Designing a minibinder against a CheW-like domain

An exposed strand edge poses a double chemical problem: a partner must replace the water around its backbone amides and carbonyls while also accommodating the greasy and charged side chains nearby. Here that edge belongs to a CheW-like domain-containing protein from Gammaproteobacteria, and the partner is a 64-residue minibinder. All structures and outcomes below are computed, and none has been measured.

Target: MNTQWVNFEIAGEDYCLTVDDIQEILNYETPTPVPGSSPEVTGILNVRGEVVTVLSGRRLLDLKEKEPETAWRIITMQSHGVYYGLIVDGVNEMIEINLDKLETAPSTGAVSTSELILGTYHHKDRLIIALDLSRYVEFA

Starting binder: MRRRLLKVIVYLPAEDGILFLSVHEVDDLDEAMRVIRERIEEWLRQVPPGIEVTVRVYIRKLPQ

Backbone model:
Amino acid sequence: MNTQWVNFEIAGEDYCLTVDDIQEILNYETPTPVPGSSPEVTGILNVRGEVVTVLSGRRLLDLKEKEPETAWRIITMQSHGVYYGLIVDGVNEMIEINLDKLETAPSTGAVSTSELILGTYHHKDRLIIALDLSRYVEFA
Amino acid sequence: MRRRLLKVIVYLPAEDGILFLSVHEVDDLDEAMRVIRERIEEWLRQVPPGIEVTVRVYIRKLPQ
């Protein structure tokens, strides 16, 4: 069964999220910091009157941090009644993925970045890591 | 519980990526066209004059 996904980059690696989880893609703007928040949370934004909790994709995936760039985007999603934004380095394309072709990711048995990984997908000559960020709400 | 009837994806592609994208669930084409128009108007305010943009729209009937 083929489904639509959005392919994006973080720290030179390819990721994707299903369109079914996405609300919109916006230009990056600096979130307002929230004292005492989890390390992956960069702050909040007001998007069309909704408070959106903004996560750093680099921090969420334990990748090397970088200063903001003009190419950065924010992918917003809603999960379990909560609005989230994911900061990514750039958004590449929409792709159609056959779910039967996803390769399962290793399980660690502990709460970690690997719990957000749904699997991997070979697209052309690239390896793309499919994420399921609805699990983030369950762990936070 | 009432399920929506259409899923709408509207976005502006660019040479090397996606500029803007939004996803909506709506009940009919009139509602779809309203949300599409609203997003395009907002995105055009962020695009410099003289730049030609492409708008792509996908509409899918949702299962009931």
């Amino acid at each position: 069964m083929n489904t639509q996904w959005v392919n994006f980059e973080i720290a030179g690696e390819d990721y994707c999220l299903t369109v079914d989880d996405i609300q919109e893609i916006l230009n990056y703007e600096t979130p307002t910091p929230v004292p005492g928040s989890s390390p992956e949370v960069t702050g909040i934004l007001n998007v069309r009157g909704e408070v959106v909790t903004v996560l750093s994709g680099r921090r969420l995936l334990d990748l090397k941090e970088k200063e903001p760039e003009t190419a950065w985007r924010i992918i917003t999603m809603q999960s379990h009644g909560v609005y989230y934004g994911l900061i990514v380095d750039g958004v590449n394309e929409m792709i159609e993925i056959n779910l039967d072709k996803l390769e399962t990711a290793p399980s660690t048995g502990a709460v970690s970045t690997s719990e957000l990984i749904l699997g991997t997908y070979h697209h052309k000559d690239r390896l793309i890591i499919a994420l399921d960020l609805s699990r983030y709400v369950e762990f936070a | 519980m009432r399920r929506r009837l259409l899923k709408v994806i509207v976005y502006l592609p660019a040479e090397d990526g996606i500029l803007f994208l939004s996803v909506h669930e709506v009940d009919d084409l009139d509602e779809a066209m309203r949300v599409i128009r609203e997003r395009i108007e907002e995105w055009l305010r962020q695009v410099p004059p003289g730049i030609e943009v492409t708008v792509r729209v996908y509409i899918r009937k949702l299962p009931q």

The binder's second strand makes backbone hydrogen bonds to target Gln23, Ile25 and Val91. Its first and third strands face target Val19, Asp20 and Met94, and its helix meets target Asn27 and Arg48. Each candidate is made from, and compared with, the incumbent, the best design so far.

1. F20K+L21I appears strongly detrimental to predicted binding. In the binder's second strand, Phe20 normally rests on target Asn27, while Leu21 packs and pairs with target Ile25. The candidate has no reliable docking position. Either losing the ring or adding a branch beside the backbone could be responsible.

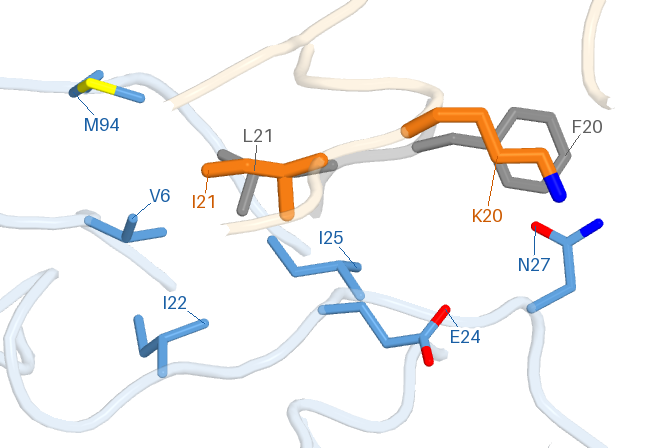
F20K+L21I near target Ile25, Asn27 and Met94, with old side chains gray, new ones orange and target residues blue. Throughout, dashed lines are the polar contacts of just the one model drawn; the text counts only contacts that most of the models share.

2. The verdict on Y11F is essentially unchanged predicted binding. Either ring on the binder's first strand lies against target Met94, so the hydroxyl seems dispensable. The incumbent keeps Tyr11.

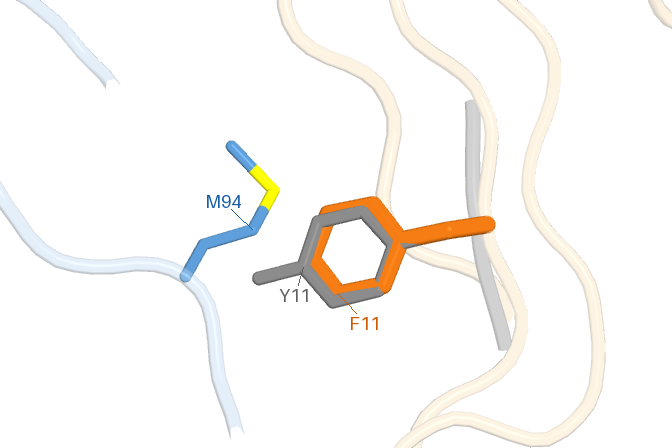
Y11F beside target Met94.

3. Predicted affinity after L19G+L21F is greatly reduced. Binder Phe21 keeps the pairing with target Ile25 and reaches further than leucine, to target Val6, Ile22 and Met94. Binder Leu19 only grazes target Ile25 and Arg73, and glycine retains just the latter touch. The wider packing may involve strain, or glycine may loosen the strand.

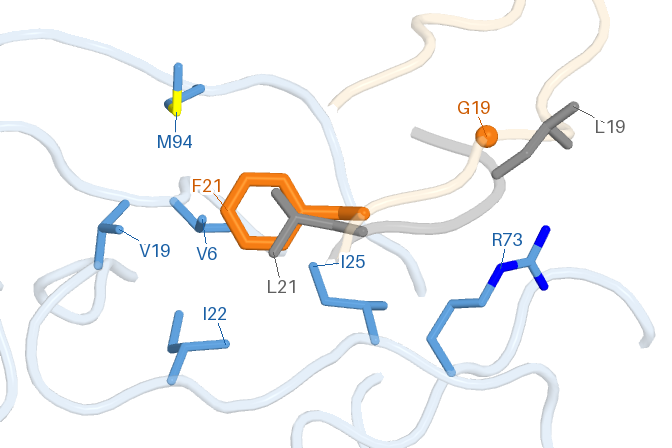
L19G+L21F among target Val6, Ile22, Ile25, Arg73 and Met94.

4. With L21Y, the binder is predicted to bind far more weakly than the incumbent. Leucine's packing and pairing with target Ile25 give way to no dependable pose. Since this change comes alone, I infer that a rigid ring with a polar tip suits this hydrophobic patch poorly.

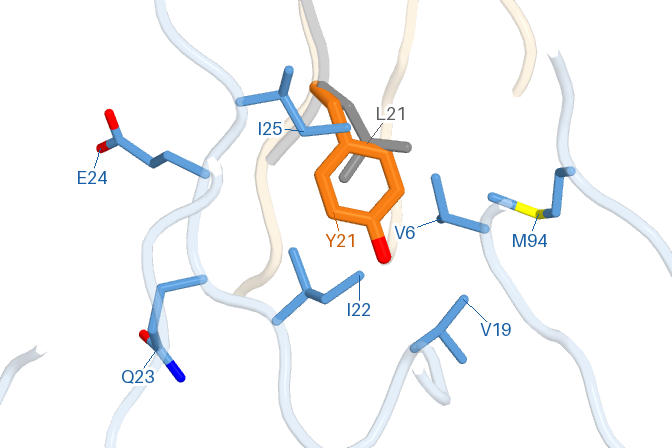
L21Y near target Val6, Ile22, Ile25 and Met94.

5. If A14S is tested, it should come out ahead of the incumbent, according to the prediction. Neither residue in this binder loop touches the target consistently, so the contacts do not explain the gain. Serine might favor the loop's shape. Ser14 is carried forward.

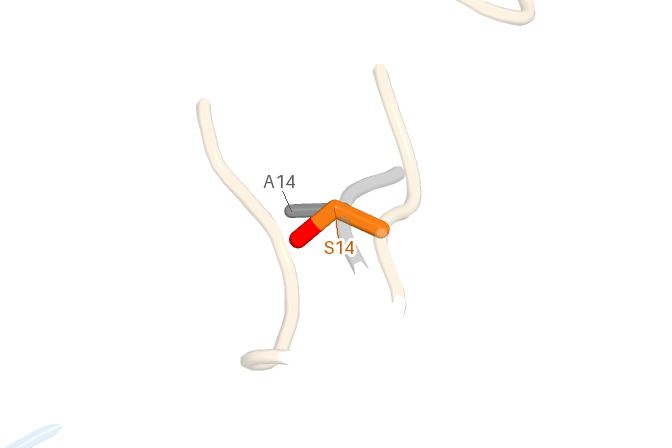
A14S, with no target residue close enough to draw.

6. For the I9D+V23K variant, predicted affinity falls steeply. Binder Ile9 and Val23 both cover target Val19 in the incumbent. Asp9 makes no lasting contact, while Lys23 hydrogen-bonds to the backbone of target Val19, Asp20 and Ile22. The pose shifts: binder Leu19 gains contacts, but Lys7 loses its salt bridge to target Asp20 and Ile18 leaves target Val91. Charges are probably poor replacements for that hydrophobic cover.

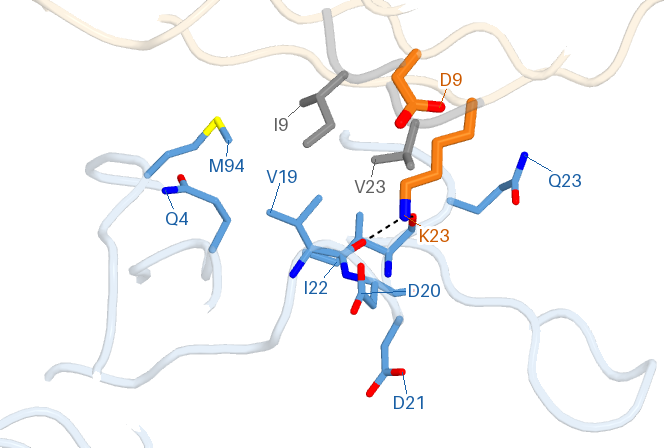
I9D+V23K near target Val19, Asp20, Ile22 and Gln23.

7. G17S+E42Y appears very damaging to modelled binding. Gly17, in a binder loop, brushes target Val91 and Asn92, and Glu42, on the helix, forms a salt bridge with target Arg48. No convincing complex survives. Tyrosine removes that charge pairing and serine may constrain the loop, but their effects cannot be separated.

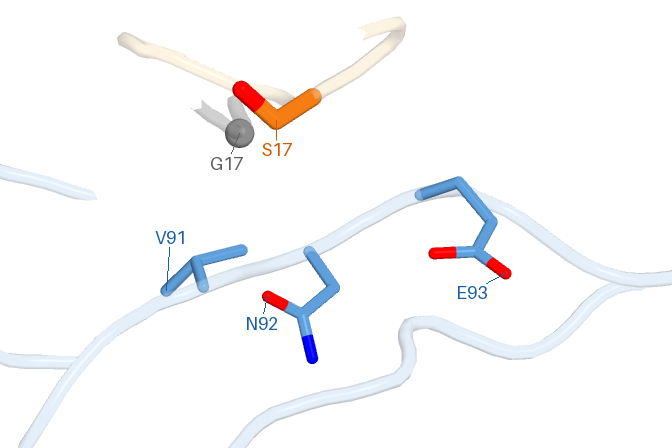
G17S beside target Val91, Asn92 and Glu93.

8. The verdict on K7E+I18K is sharply reduced predicted binding. The model again finds no settled pose. Glu7 would bring a like charge to target Asp20, the partner of binder Lys7. Lys18 would put a charge where binder Ile18 packs on target Val91 and Glu93. Either could be costly.

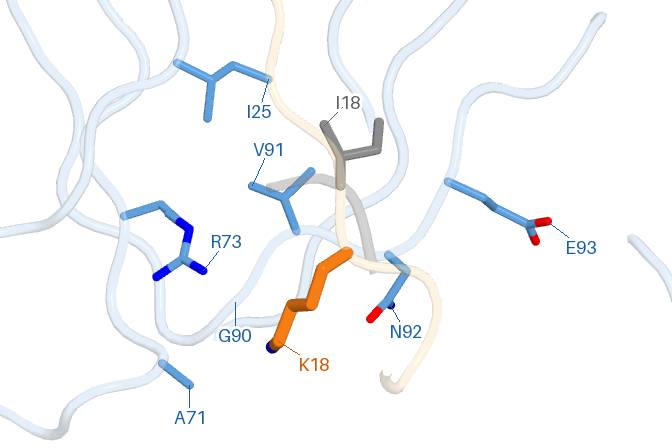
I18K near target Ile25, Arg73, Val91 and Glu93.

9. Predicted affinity after L21M+Y58Q is improved. Binder Met21 keeps leucine's contacts with target Ile25 and extends to Val6 and Met94, plausibly because an unbranched chain can bend to fit them. On the binder's third strand, Gln58 exchanges tyrosine's packing on target Met94 for a hydrogen bond to target Gln4. Binder Leu19 gains a backbone hydrogen bond to target Arg73, while binder Arg60 loses its salt bridge to target Asp20. Both changes are carried forward and share the credit.

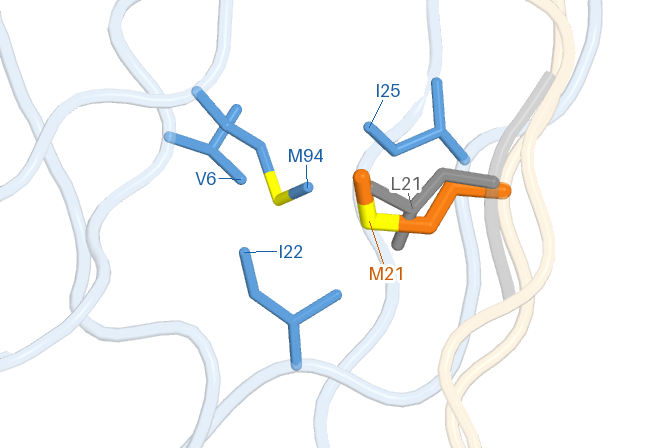
L21M among target Val6, Ile22, Ile25 and Met94.

10. With R39E, the binder is expected to bind much more weakly than the incumbent. Arg39 on the binder's helix packs against target Arg48 despite their like charges. Glu39 makes a salt bridge there instead, but the one from binder Glu42 disappears. The change apparently just relocates a charge pair while giving up arginine's packing.

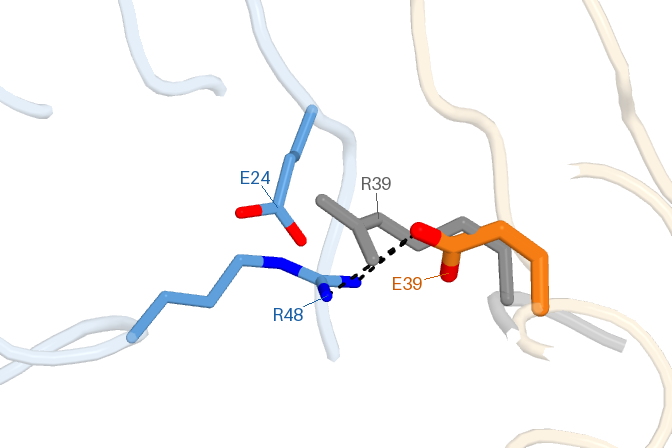
R39E near target Glu24 and Arg48.

11. If I18L+V23Q is tested, it is predicted to finish far behind the incumbent. Binder Leu18 keeps target Val91, trades Glu93 for Val6 and Ile25, and adds a backbone bond to Asn92. The binder's new Gln23 replaces packing on target Ile22 with hydrogen bonds to the backbone there and at Val19. Binder Met21 moves from target Val6 to Ile22, and Leu19 loses its bond to target Arg73. The new contacts seem to come at the neighbors' expense.

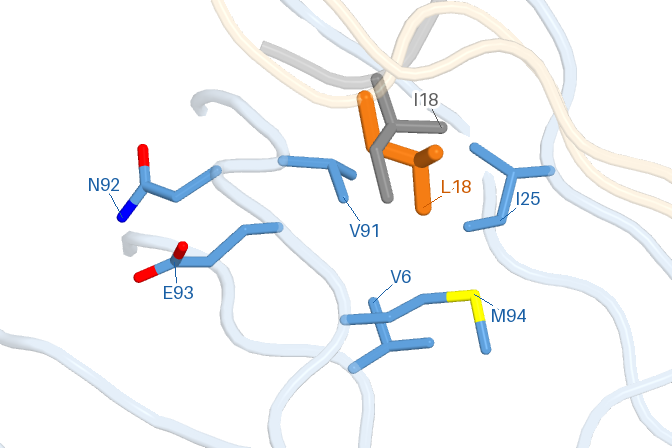
I18L near target Val6, Ile25, Val91 and Asn92.

12. For the K7P+I18M variant, computed affinity drops steeply. Binder Met18 reproduces isoleucine's contacts, but Pro7 gives up the salt bridge to target Asp20, and binder Met21 shifts from target Met94 to Val19. Proline, lacking an amide hydrogen, could also distort the first strand. It is the likelier culprit, though it is not tested alone.

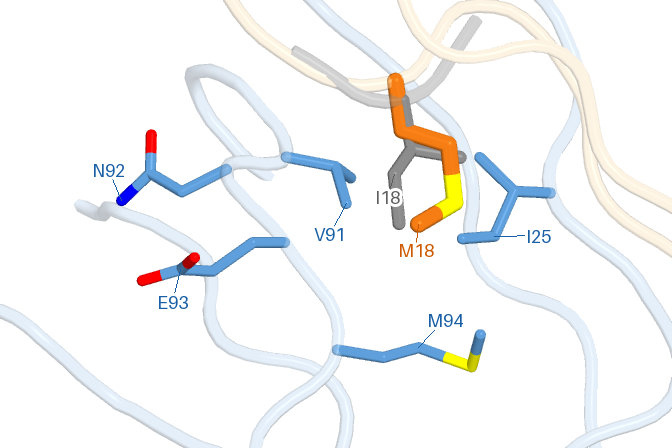
I18M beside target Val91, Asn92 and Glu93.

13. M21V appears highly detrimental to predicted binding. Binder Val21 still pairs with target Ile25 and packs on it and Met94, but no longer reaches target Val6. Binder Ile18 picks up target Asn92 and Arg60 regains target Asp20, without rescuing the candidate. Valine is probably too short to fill the patch.

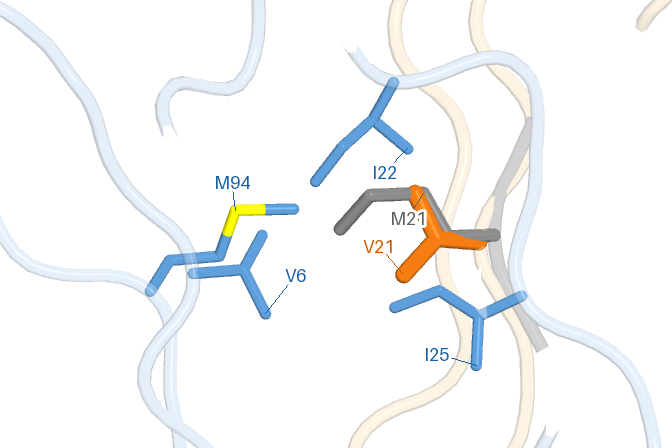
M21V among target Val6, Ile22, Ile25 and Met94.

14. The verdict on S22Y+R39H is much weaker modelled binding. Binder Ser22, in the second strand, hardly meets the target, whereas Tyr22 packs on target Glu24 and Arg48 and hydrogen-bonds to the latter. Binder His39 only skims Arg48. Binder Arg60 regains target Asp20, but Gln46 loses its hydrogen bond to target Asn27. The new arrangement may seat the helix less well.

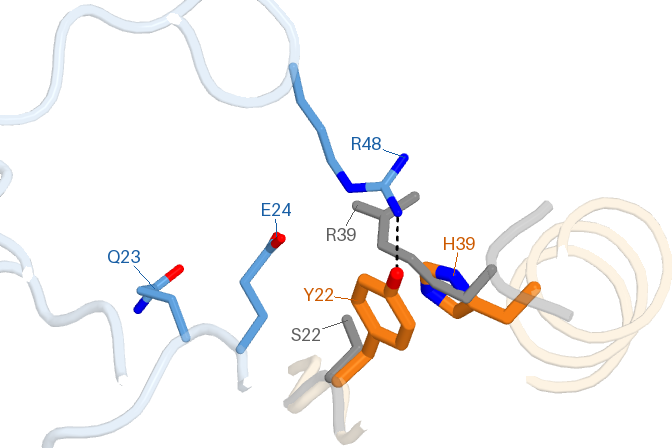
S22Y+R39H near target Gln23, Glu24 and Arg48.

15. Predicted affinity after Q58N is about unchanged. The shorter amide loses the hydrogen bond to target Gln4 and only brushes Gln4 and Met94. That bond therefore seems to matter little, which hints, without proving it, that Met21 supplies the earlier gain. Gln58 stays.

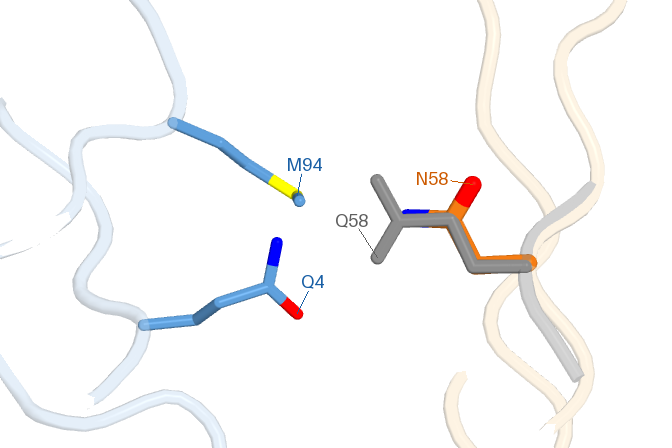
Q58N near target Gln4 and Met94.

16. With L19G, the binder is predicted to bind more weakly than the incumbent. Its backbone hydrogen bond to target Arg73 persists, so the contacts offer no explanation. Glycine may make the second strand more flexible and costlier to order, which could also contribute to the larger loss with L19G+L21F.

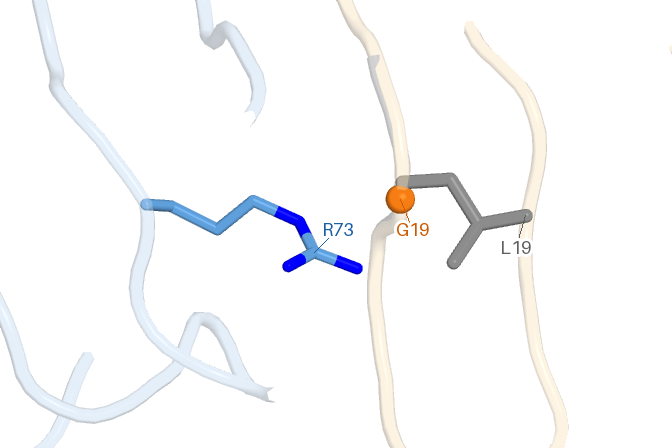
L19G beside target Arg73.

17. If Y11I+G17A is tested, it is expected to land far behind the incumbent. Binder Ile11 loses the ring's contact with target Met94, and Ile9 swings from target Val19 to Met94. Binder Ala17 packs on target Asn92, where glycine barely reaches, while neighboring Ile18 loses both its packing and its backbone bond to target Val91. The missing ring, a stiffer loop, or both could be to blame.

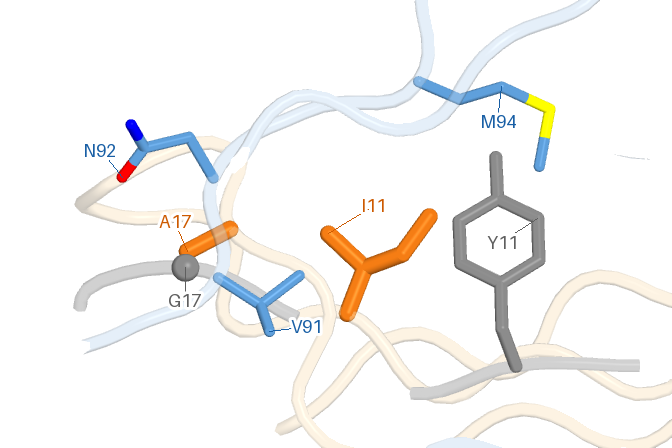
Y11I+G17A near target Val91, Asn92 and Met94.

The best design overall is A14S+L21M+Y58Q, predicted to bind far better than the start, with a confidently modelled interface.

Final binder: MRRRLLKVIVYLPSEDGILFMSVHEVDDLDEAMRVIRERIEEWLRQVPPGIEVTVRVQIRKLPQ

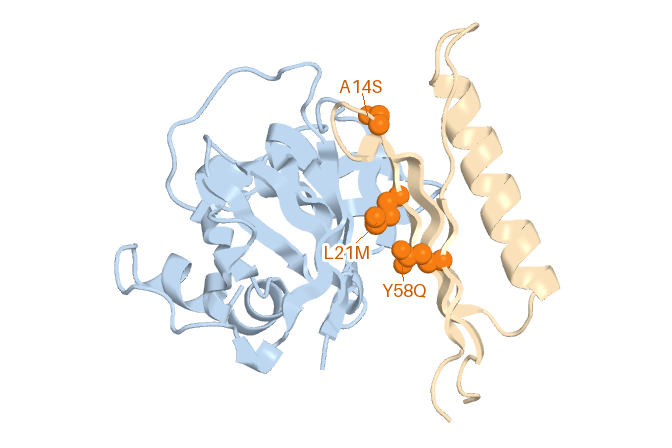
The final complex, with the target pale blue, the binder pale orange and side chains that differ from the start as orange spheres.

The predictions favor a binder whose second strand keeps its backbone bonds to target Gln23, Ile25 and Val91. Binder position 21 does best with flexible, hydrophobic methionine against target Val6, Ile25 and Met94. Leucine is workable, while candidates with rings or beta-branched residues there fare badly. Position 11 accepts either tyrosine or phenylalanine over target Met94, and position 58 either amide. Serine is favored at 14 and leucine over glycine at 19, for reasons the contacts leave open.

At the polar rim, the predictions favor keeping binder Lys7 opposite target Asp20, and Arg39 with Glu42 at target Arg48. They also support hydrophobic Ile9, Ile18, Phe20 and Val23, and small Gly17 and Ser22, though all of these, like Lys7 and Glu42, are tested only in paired changes. They argue against charges on the hydrophobic contacts, glycine or proline in the interface strands, and new bonds that displace existing packing.